# Editing an antibody Fv against ribosomal protein S19

The target is 40S ribosomal protein S19 from Euryarchaeota.

Target sequence (residues written without a prefix): MQKRQIDIVKNHILRRFLNKTMIGMNYVNRQNIHVKKIGGDIVQKAIDELIKDGFLETHHKDCISINPRMLKSIGEHLEKS

Starting Fv (heavy chain H: and light chain L:, each numbered sequentially): VH: EVQLVQSGAEVKKPGSSVKVSCKASGGTFSNYVISWVRQAPGQGLEWMGGIDPYEGNTNYAQKFQGRVTITADESTSTAYMELSSLRSEDTAVYYCARGENSILGLGSWGQGTLVTVSS VL: NFMLTQPHSVSESPGKTVTISCTRSSGSIGDTGVYWYQQRPGSAPTTVIYRNSKRPSGVPDRFSGSIDSSSNSASLTISGLKTEDEADYYCQSLDLDENSAVFGGGTKLTVL

The predicted pose of the binder on its target:
Amino acid sequence: MQKRQIDIVKNHILRRFLNKTMIGMNYVNRQNIHVKKIGGDIVQKAIDELIKDGFLETHHKDCISINPRMLKSIGEHLEKS
Amino acid sequence: EVQLVQSGAEVKKPGSSVKVSCKASGGTFSNYVISWVRQAPGQGLEWMGGIDPYEGNTNYAQKFQGRVTITADESTSTAYMELSSLRSEDTAVYYCARGENSILGLGSWGQGTLVTVSS
Amino acid sequence: NFMLTQPHSVSESPGKTVTISCTRSSGSIGDTGVYWYQQRPGSAPTTVIYRNSKRPSGVPDRFSGSIDSSSNSASLTISGLKTEDEADYYCQSLDLDENSAVFGGGTKLTVL
């Protein structure tokens, strides 16, 4: 069973944010997020889905970080992936 | 299953440096932070720092900032911790540990490396 | 930043149940996950509880973790104590402000 490309990109982004401690007030501009060999439109759509999932929160319109209240849920999600 | 195998014990003189290796097998090396934790004789666990192997980003405990350097080599699945300007109070067992899916919760531990600093 | 406080030692008889506490000085316990490590004499630590209450594969179900919000503490509970459970136990959580791991001071469990 193949995973959607966007699901792979979403999990990659979550791992990067966790590993860089991009959590809560430690946010980054979403336009600065790049994934090797993945088009920017797919990256931005993956970010939109992560916000809808509640895993990412927004700051100042264009900045994002991990929602600190979701840290355990993100861990559970990645464990199952 | 993830396994972390560390380099052997070392005896060092004050003022020198030590570099301990930690080779990971199992899992995807670049997906997880590798942390270094030390334990002086009869003492508790003390976090020193960690590395994200994917981009090489590091975080260090304030106590060790300036003396510790943590690196990773993705091609060999190996992390390294180097501690400089050694003192007798740096005598400890040094552990590497792999993060689980939250950044600083530890899942798997290496066997430890005893570093003895004596004149 | 915060501290995690554990009792220095606890003891109990084989077959009985022991609870080791881990009290957080500021901020809510468990929000970033509480982890428990077992360290037998002369050995490396091993993880016995992760993310507050989950057990890694191979850890007996007589080990359990819990959170008590009213006392701002986490607990490791070991039922059916065996002599092999004699070890030091450390709790650990994340400090988001310092991007660091915070360990409790450790608890020596003696099984008499």

All structures and changes in binding described here are computed predictions, not measurements.

## Mutant 1: H:E100Q

H:Glu100, in CDR-H3, has no consistent contact with the target, and glutamine keeps its shape while removing its charge. The edit is predicted to diminish binding sharply. The mutant cannot be placed reliably on the target, so contacts offer no explanation. The starting design stays.

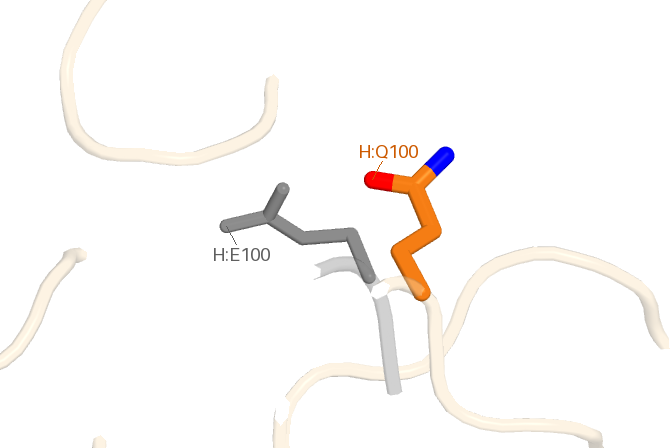
H:E100Q, with the old side chain gray and the new one orange; target residues, blue in close-ups, are too distant to appear here. Here and below, any dashes link polar atoms that lie close in one sampled model; a bond that most other predictions lack is treated as absent in the text.

## Mutant 2: L:G30Y

L:Gly30 in CDR-L1 just grazes the target's Lys72. With tyrosine here, the mutant underperforms badly in silico and is dropped. No dependable binding arrangement emerges. The loop may need glycine's backbone freedom, or may lack room for a ring.

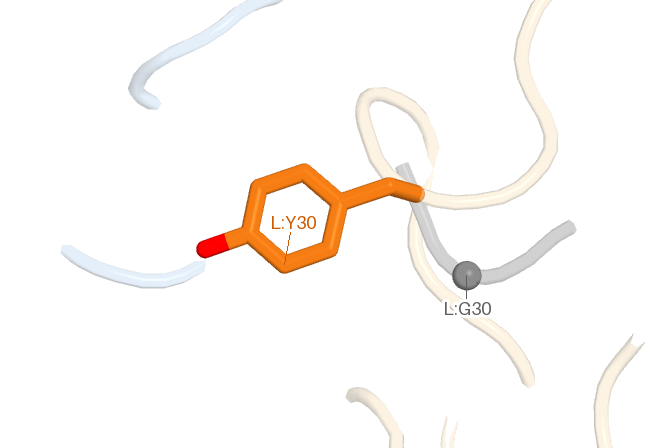
L:G30Y, with no target residue near enough to show.

## Mutant 3: H:N101H

H:Asn101 in CDR-H3 hydrogen-bonds to Arg15 and rests against Gly75 and Leu78, all in target helices. Histidine is expected to hurt greatly, so asparagine stays. The modelled complex becomes uncertain, perhaps because the bulkier ring cannot fit where the small amide sits.

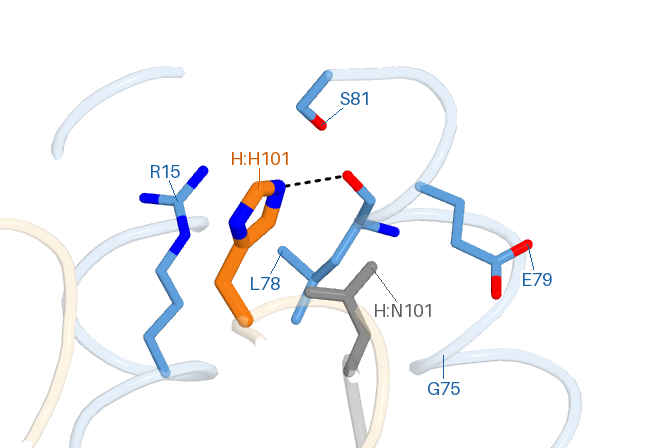
H:N101H with target residues Arg15, Gly75, Leu78, Glu79 and Ser81.

## Mutant 4: L:Y50H

The framework residue L:Tyr50 lies against the target's Glu79 and hydrogen-bonds to it. The histidine mutant is expected to be a much weaker binder and is set aside. Its position on the target is unresolved, but the shorter side chain plausibly cannot reach the carboxylate as tyrosine's hydroxyl does.

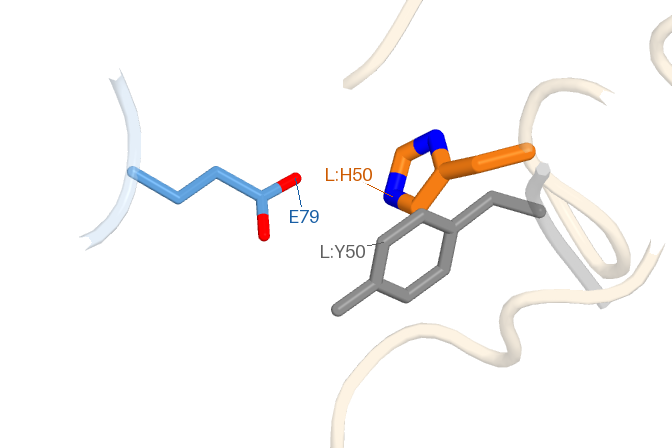
L:Y50H beside the target's Glu79.

## Mutant 5: L:N99R

L:Asn99 in CDR-L3 touches and hydrogen-bonds to Thr21, in a target loop. Changing it to arginine is predicted to boost binding, and this mutant becomes the best design so far. L:Arg99 stays against Thr21 and now hydrogen-bonds to Asn26. A longer, flexible polar side chain probably finds partners along this loop more easily.

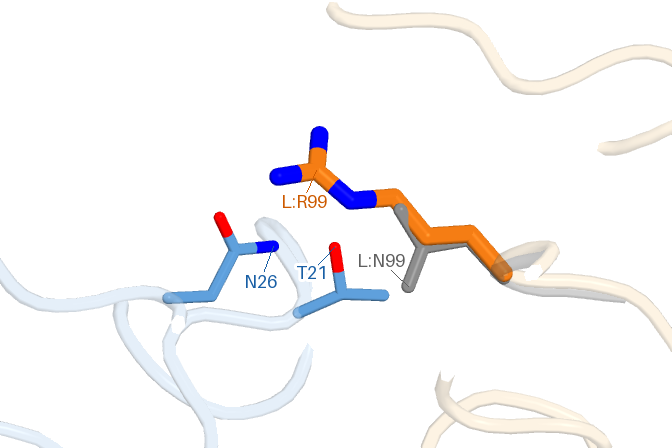
L:N99R with target residues Thr21 and Asn26.

## Mutant 6: H:E100Q

With L:Arg99 in place, H:Glu100 still has no regular target partner and is again changed to glutamine. The mutant underperforms in silico and is not kept. Glutamine finds no partner either, while contacts disappear between H:Asn101 and Gly75, L:Gly30 and Lys72, and L:Thr32 and Leu71. Any role for the glutamate therefore seems indirect.

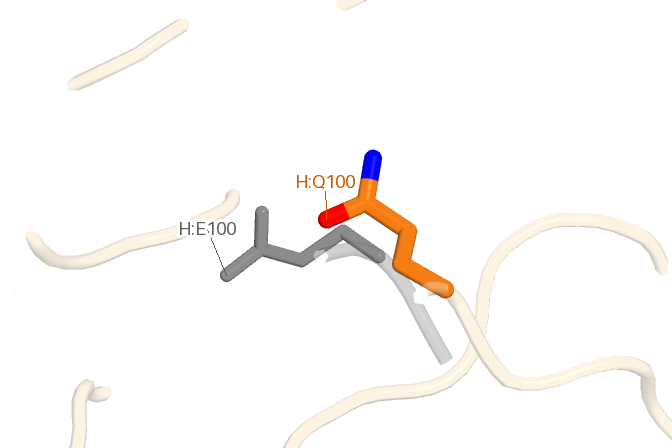
H:E100Q, with no target residue within drawing distance.

## Mutant 7: H:L104F

H:Leu104 in CDR-H3 makes no lasting contact with the target. Phenylalanine is expected to help, and the edit is carried forward alongside L:N99R. The ring only brushes Thr21, but L:Leu96 gains a contact with the target's Leu71. The larger hydrophobic group may fill space and settle neighbouring loops against the target.

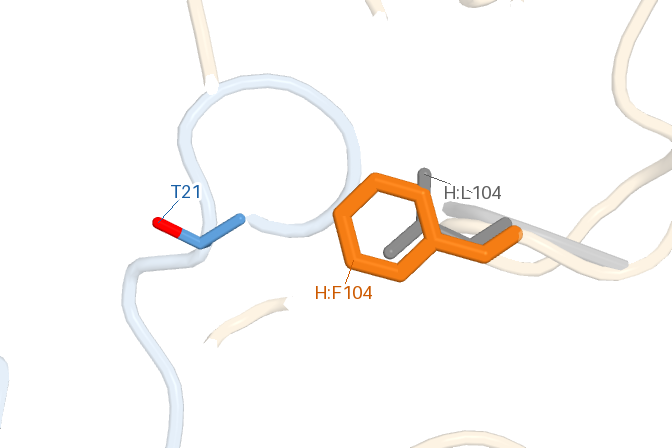
H:L104F near the target's Thr21.

## Mutant 8: H:E100Q

The same glutamine substitution now enters the design carrying H:Phe104, where H:Glu100 remains out of steady contact. A large loss of binding is predicted, and glutamate is retained. Glutamine makes no consistent contact, yet the Fv shifts on the target. H:Asn101 leaves Gly75, and a backbone hydrogen bond between L:Asp31 and Lys72 breaks. The charge may help hold CDR-H3 in shape, although the contacts do not establish this.

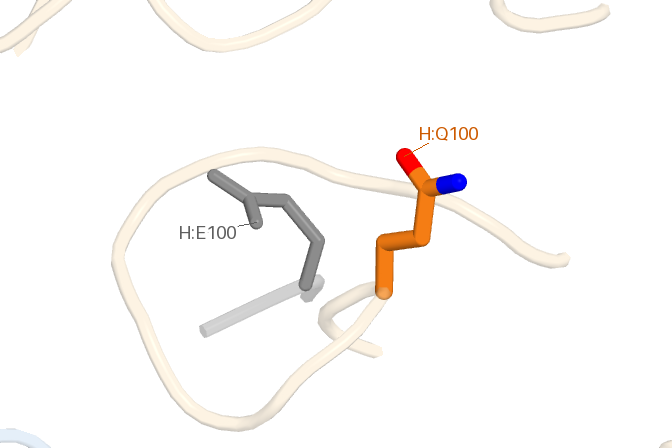
H:E100Q, with the target too far away to be drawn.

## Mutant 9: H:S102I

H:Ser102 in CDR-H3, which has no stable target contact, becomes isoleucine. This mutant is expected to be a weaker binder than the best design so far and is discarded. Isoleucine does reach Leu71 and Gly75, so added contact alone is not enough. Its branched bulk may strain the loop.

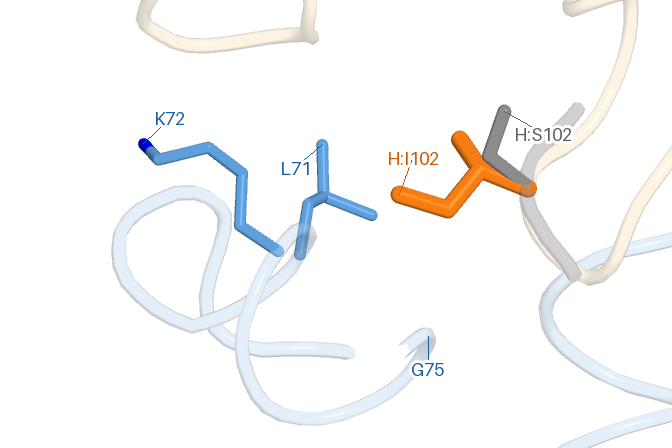
H:S102I with target residues Leu71, Lys72 and Gly75.

## Mutant 10: L:N52D

L:Asn52 in CDR-L2 leans on the target's Lys72, and aspartate puts a negative charge there. Predicted binding is essentially unchanged, so asparagine stays. L:Asp52 keeps the contact and adds a salt bridge, but the backbone hydrogen bond between L:Asp31 and Lys72 is lost, as is L:Leu96's contact with Leu71. Gain and losses may cancel.

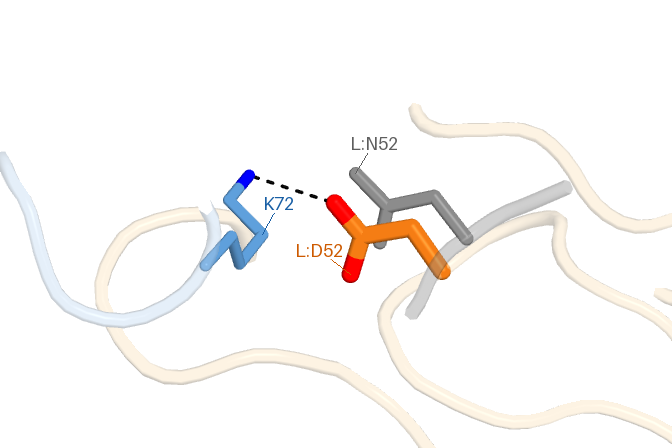
L:N52D beside the target's Lys72.

## Mutant 11: H:E55D

H:Glu55 in CDR-H2 lies along the target's Lys20 and forms a salt bridge with it. Shortening it to aspartate is predicted to diminish binding, and the edit is dropped. H:Asp55 pairs with both Arg16 and Lys20 but no longer fits closely against the lysine. L:Asp31 also loses its bond with Lys72, and L:Leu96 parts from Leu71. Glutamate's reach seems to matter more than an extra charge pair.

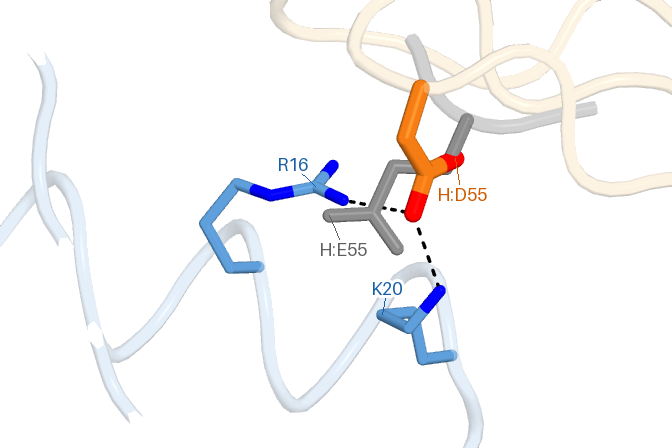
H:E55D with target residues Arg16 and Lys20.

## Mutant 12: L:T32I

L:Thr32 in CDR-L1 sits against the target's Leu71. Isoleucine, also branched but larger and more hydrophobic, is expected to hurt, so threonine remains. The new side chain only skims Leu71, and L:Leu96 loses its contact with that residue. Shape probably counts for more than hydrophobicity here.

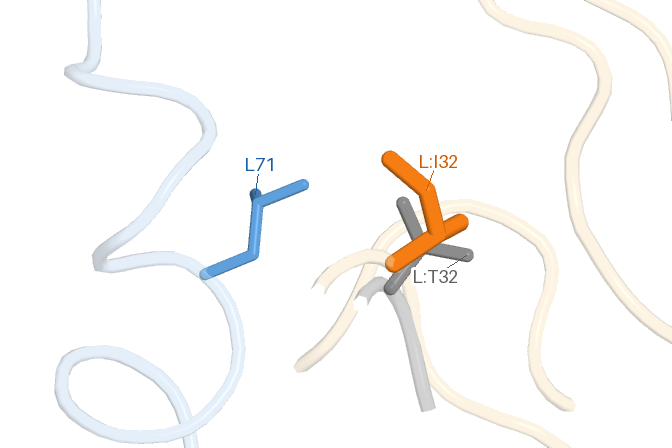
L:T32I near the target's Leu71.

## Mutant 13: H:Y54S

H:Tyr54 in CDR-H2 rests on His12 and Arg16, one turn apart on a target helix. The serine mutant underperforms by a wide margin in silico and is not kept. Serine holds neither partner. Although L:Lys54 gains contact with Glu76, H:Asp52 loses its salt bridge to Arg16 and L:Arg99 loses a hydrogen bond to Thr21. The ring likely supplies a broad surface for the helix and helps position Arg16.

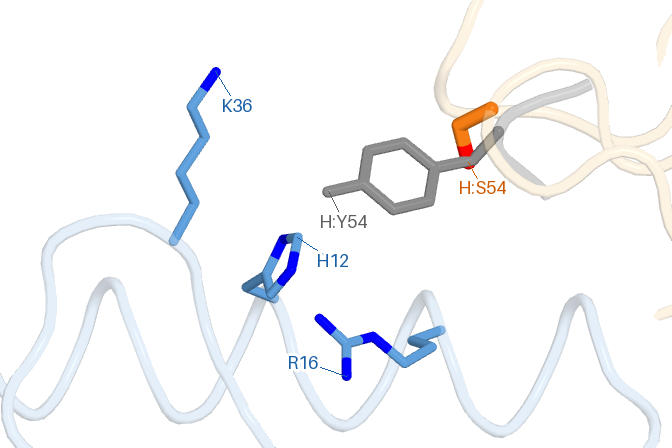
H:Y54S with target residues His12, Arg16 and Lys36.

## Mutant 14: L:L94F

L:Leu94 in CDR-L3 has no persistent target contact. With phenylalanine here, the mutant outperforms the best design so far in silico and takes its place. The ring makes only glancing contact with Thr21, and most changes occur in the heavy chain. H:Asp52 moves against Arg16 and hydrogen-bonds to Asn19, while H:Tyr54 gains a backbone hydrogen bond with Lys36. In exchange, H:Asn31 loses its backbone bond with Asn19, and H:Asn101 gives up its bond to Arg15 and its close fit against Gly75. The added bulk may reseat the Fv in favour of CDR-H2.

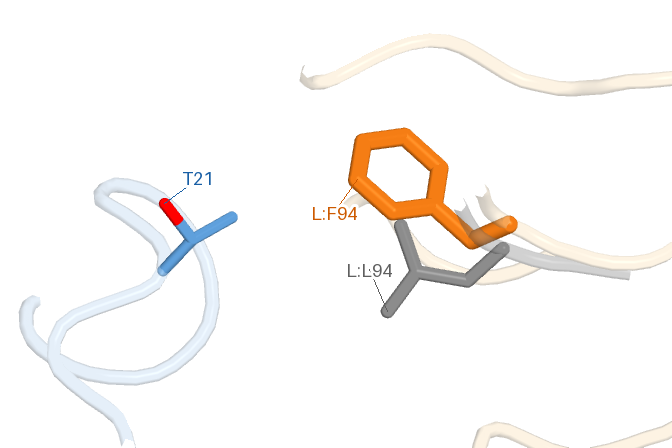
L:L94F near the target's Thr21, with the previous binder overlaid on the new pose.

## Mutant 15: L:R99Q

L:Arg99, now hydrogen-bonded to the target's Thr21, is changed to glutamine. The two designs perform about equally in silico, and arginine stays. Glutamine preserves the bond, suggesting that polar reach matters more than positive charge. Elsewhere, H:Asp52 loses contacts with Arg16 and Asn19, while H:Glu55 pairs with Arg16 and H:Asn31 bonds to Arg15.

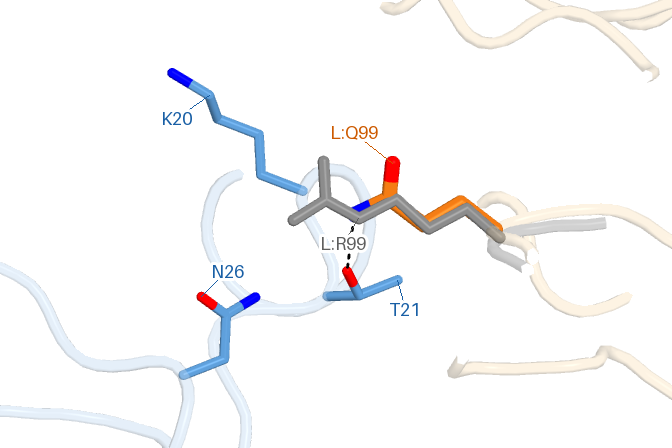
L:R99Q with target residues Lys20, Thr21 and Asn26.

## Mutant 16: L:L96I

L:Leu96 in CDR-L3 nestles against Thr21 and Ile23 in the target loop. Its isomer isoleucine is expected to make little difference and is not adopted. It keeps only the Ile23 contact, and H:Asn31 slips off Arg15. However, L:Phe94 and L:Arg99 close in on Thr21 and H:Phe104 meets Leu71, which may compensate.

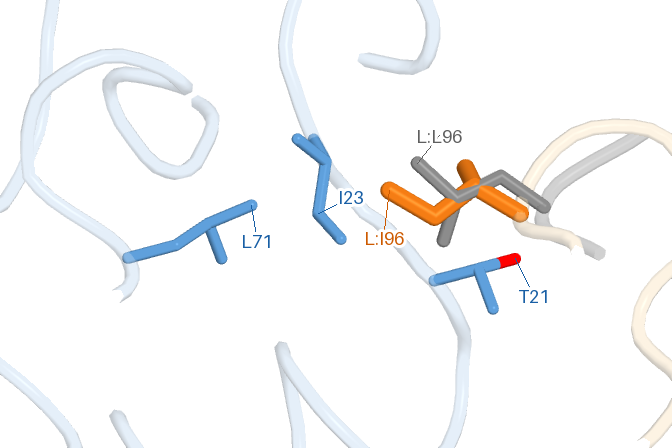
L:L96I with target residues Thr21, Ile23 and Leu71.

## Mutant 17: H:I103L

H:Ile103 in CDR-H3 presses against the target's Asn19 and shares a backbone hydrogen bond with it. Leucine is predicted to diminish binding greatly, so isoleucine stays. The new side chain contacts Leu18 and Gly75 instead, and the CDR-H2 contacts gained with L:L94F vanish. Others form, including a backbone bond between H:Asn31 and Asn19 and a salt bridge between L:Arg51 and Glu76, but apparently cannot compensate. Isoleucine's branching next to the backbone may keep the loop aligned on Asn19.

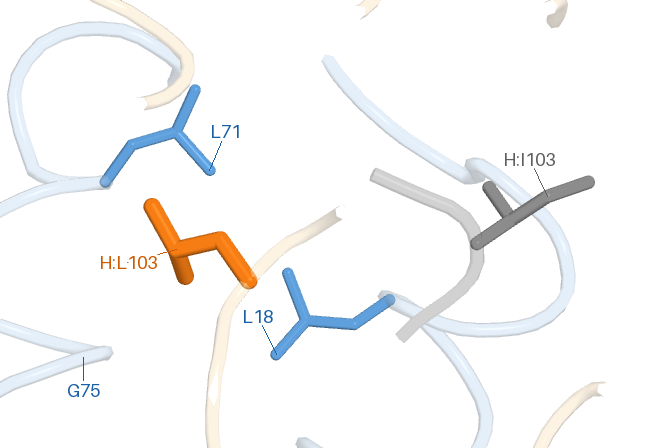
H:I103L with target residues Leu18, Leu71 and Gly75, the previous binder overlaid on the new pose.

## The final design: L:N99R+H:L104F+L:L94F

The best design overall carries these three edits. It is expected to be a much stronger binder than the starting Fv, and its interface is modelled with confidence.

Final sequence: VH: EVQLVQSGAEVKKPGSSVKVSCKASGGTFSNYVISWVRQAPGQGLEWMGGIDPYEGNTNYAQKFQGRVTITADESTSTAYMELSSLRSEDTAVYYCARGENSIFGLGSWGQGTLVTVSS VL: NFMLTQPHSVSESPGKTVTISCTRSSGSIGDTGVYWYQQRPGSAPTTVIYRNSKRPSGVPDRFSGSIDSSSNSASLTISGLKTEDEADYYCQSFDLDERSAVFGGGTKLTVL

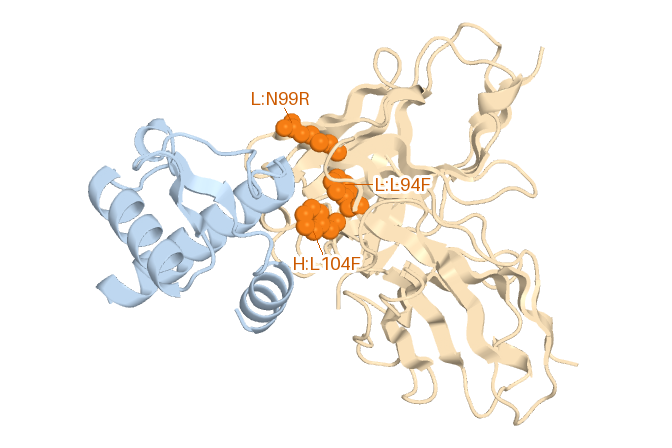
The whole final complex, with the target pale blue, the binder pale orange and the side chains that differ from the start as orange spheres.

## What this target wants from a binder

Along the target helix from His12 to Lys20, the predictions favor an aromatic ring flanked by acids. H:Tyr54 covers His12 and Arg16, H:Asp52 pairs with Arg16, and the longer H:Glu55 reaches Lys20. Asn19 is a hub, held by H:Val33, H:Asp52, H:Asn59 and H:Ile103, where even leucine is a poor substitute.

At the target's Gly75 and Glu79, the modelled interface uses a small amide at H:Asn101, a hydroxyl-bearing ring at L:Tyr50 and a positive charge at L:Arg51. Around the Thr21 and Ile23 loop, the predictions favor phenylalanine at H:104 and L:94, leucine or isoleucine at L:96, and a long polar side chain, arginine or glutamine, at L:99.

The predictions argue against shrinking H:Tyr54, H:Glu55 or L:Tyr50, and against adding bulk at L:Gly30, L:Thr32, H:Asn101 or H:Ser102. They also favor keeping H:Glu100, even though it ends up near the like-charged Glu79. An extra salt bridge or hydrophobic contact does not by itself improve predicted binding, so judge each edit by what happens across the whole interface.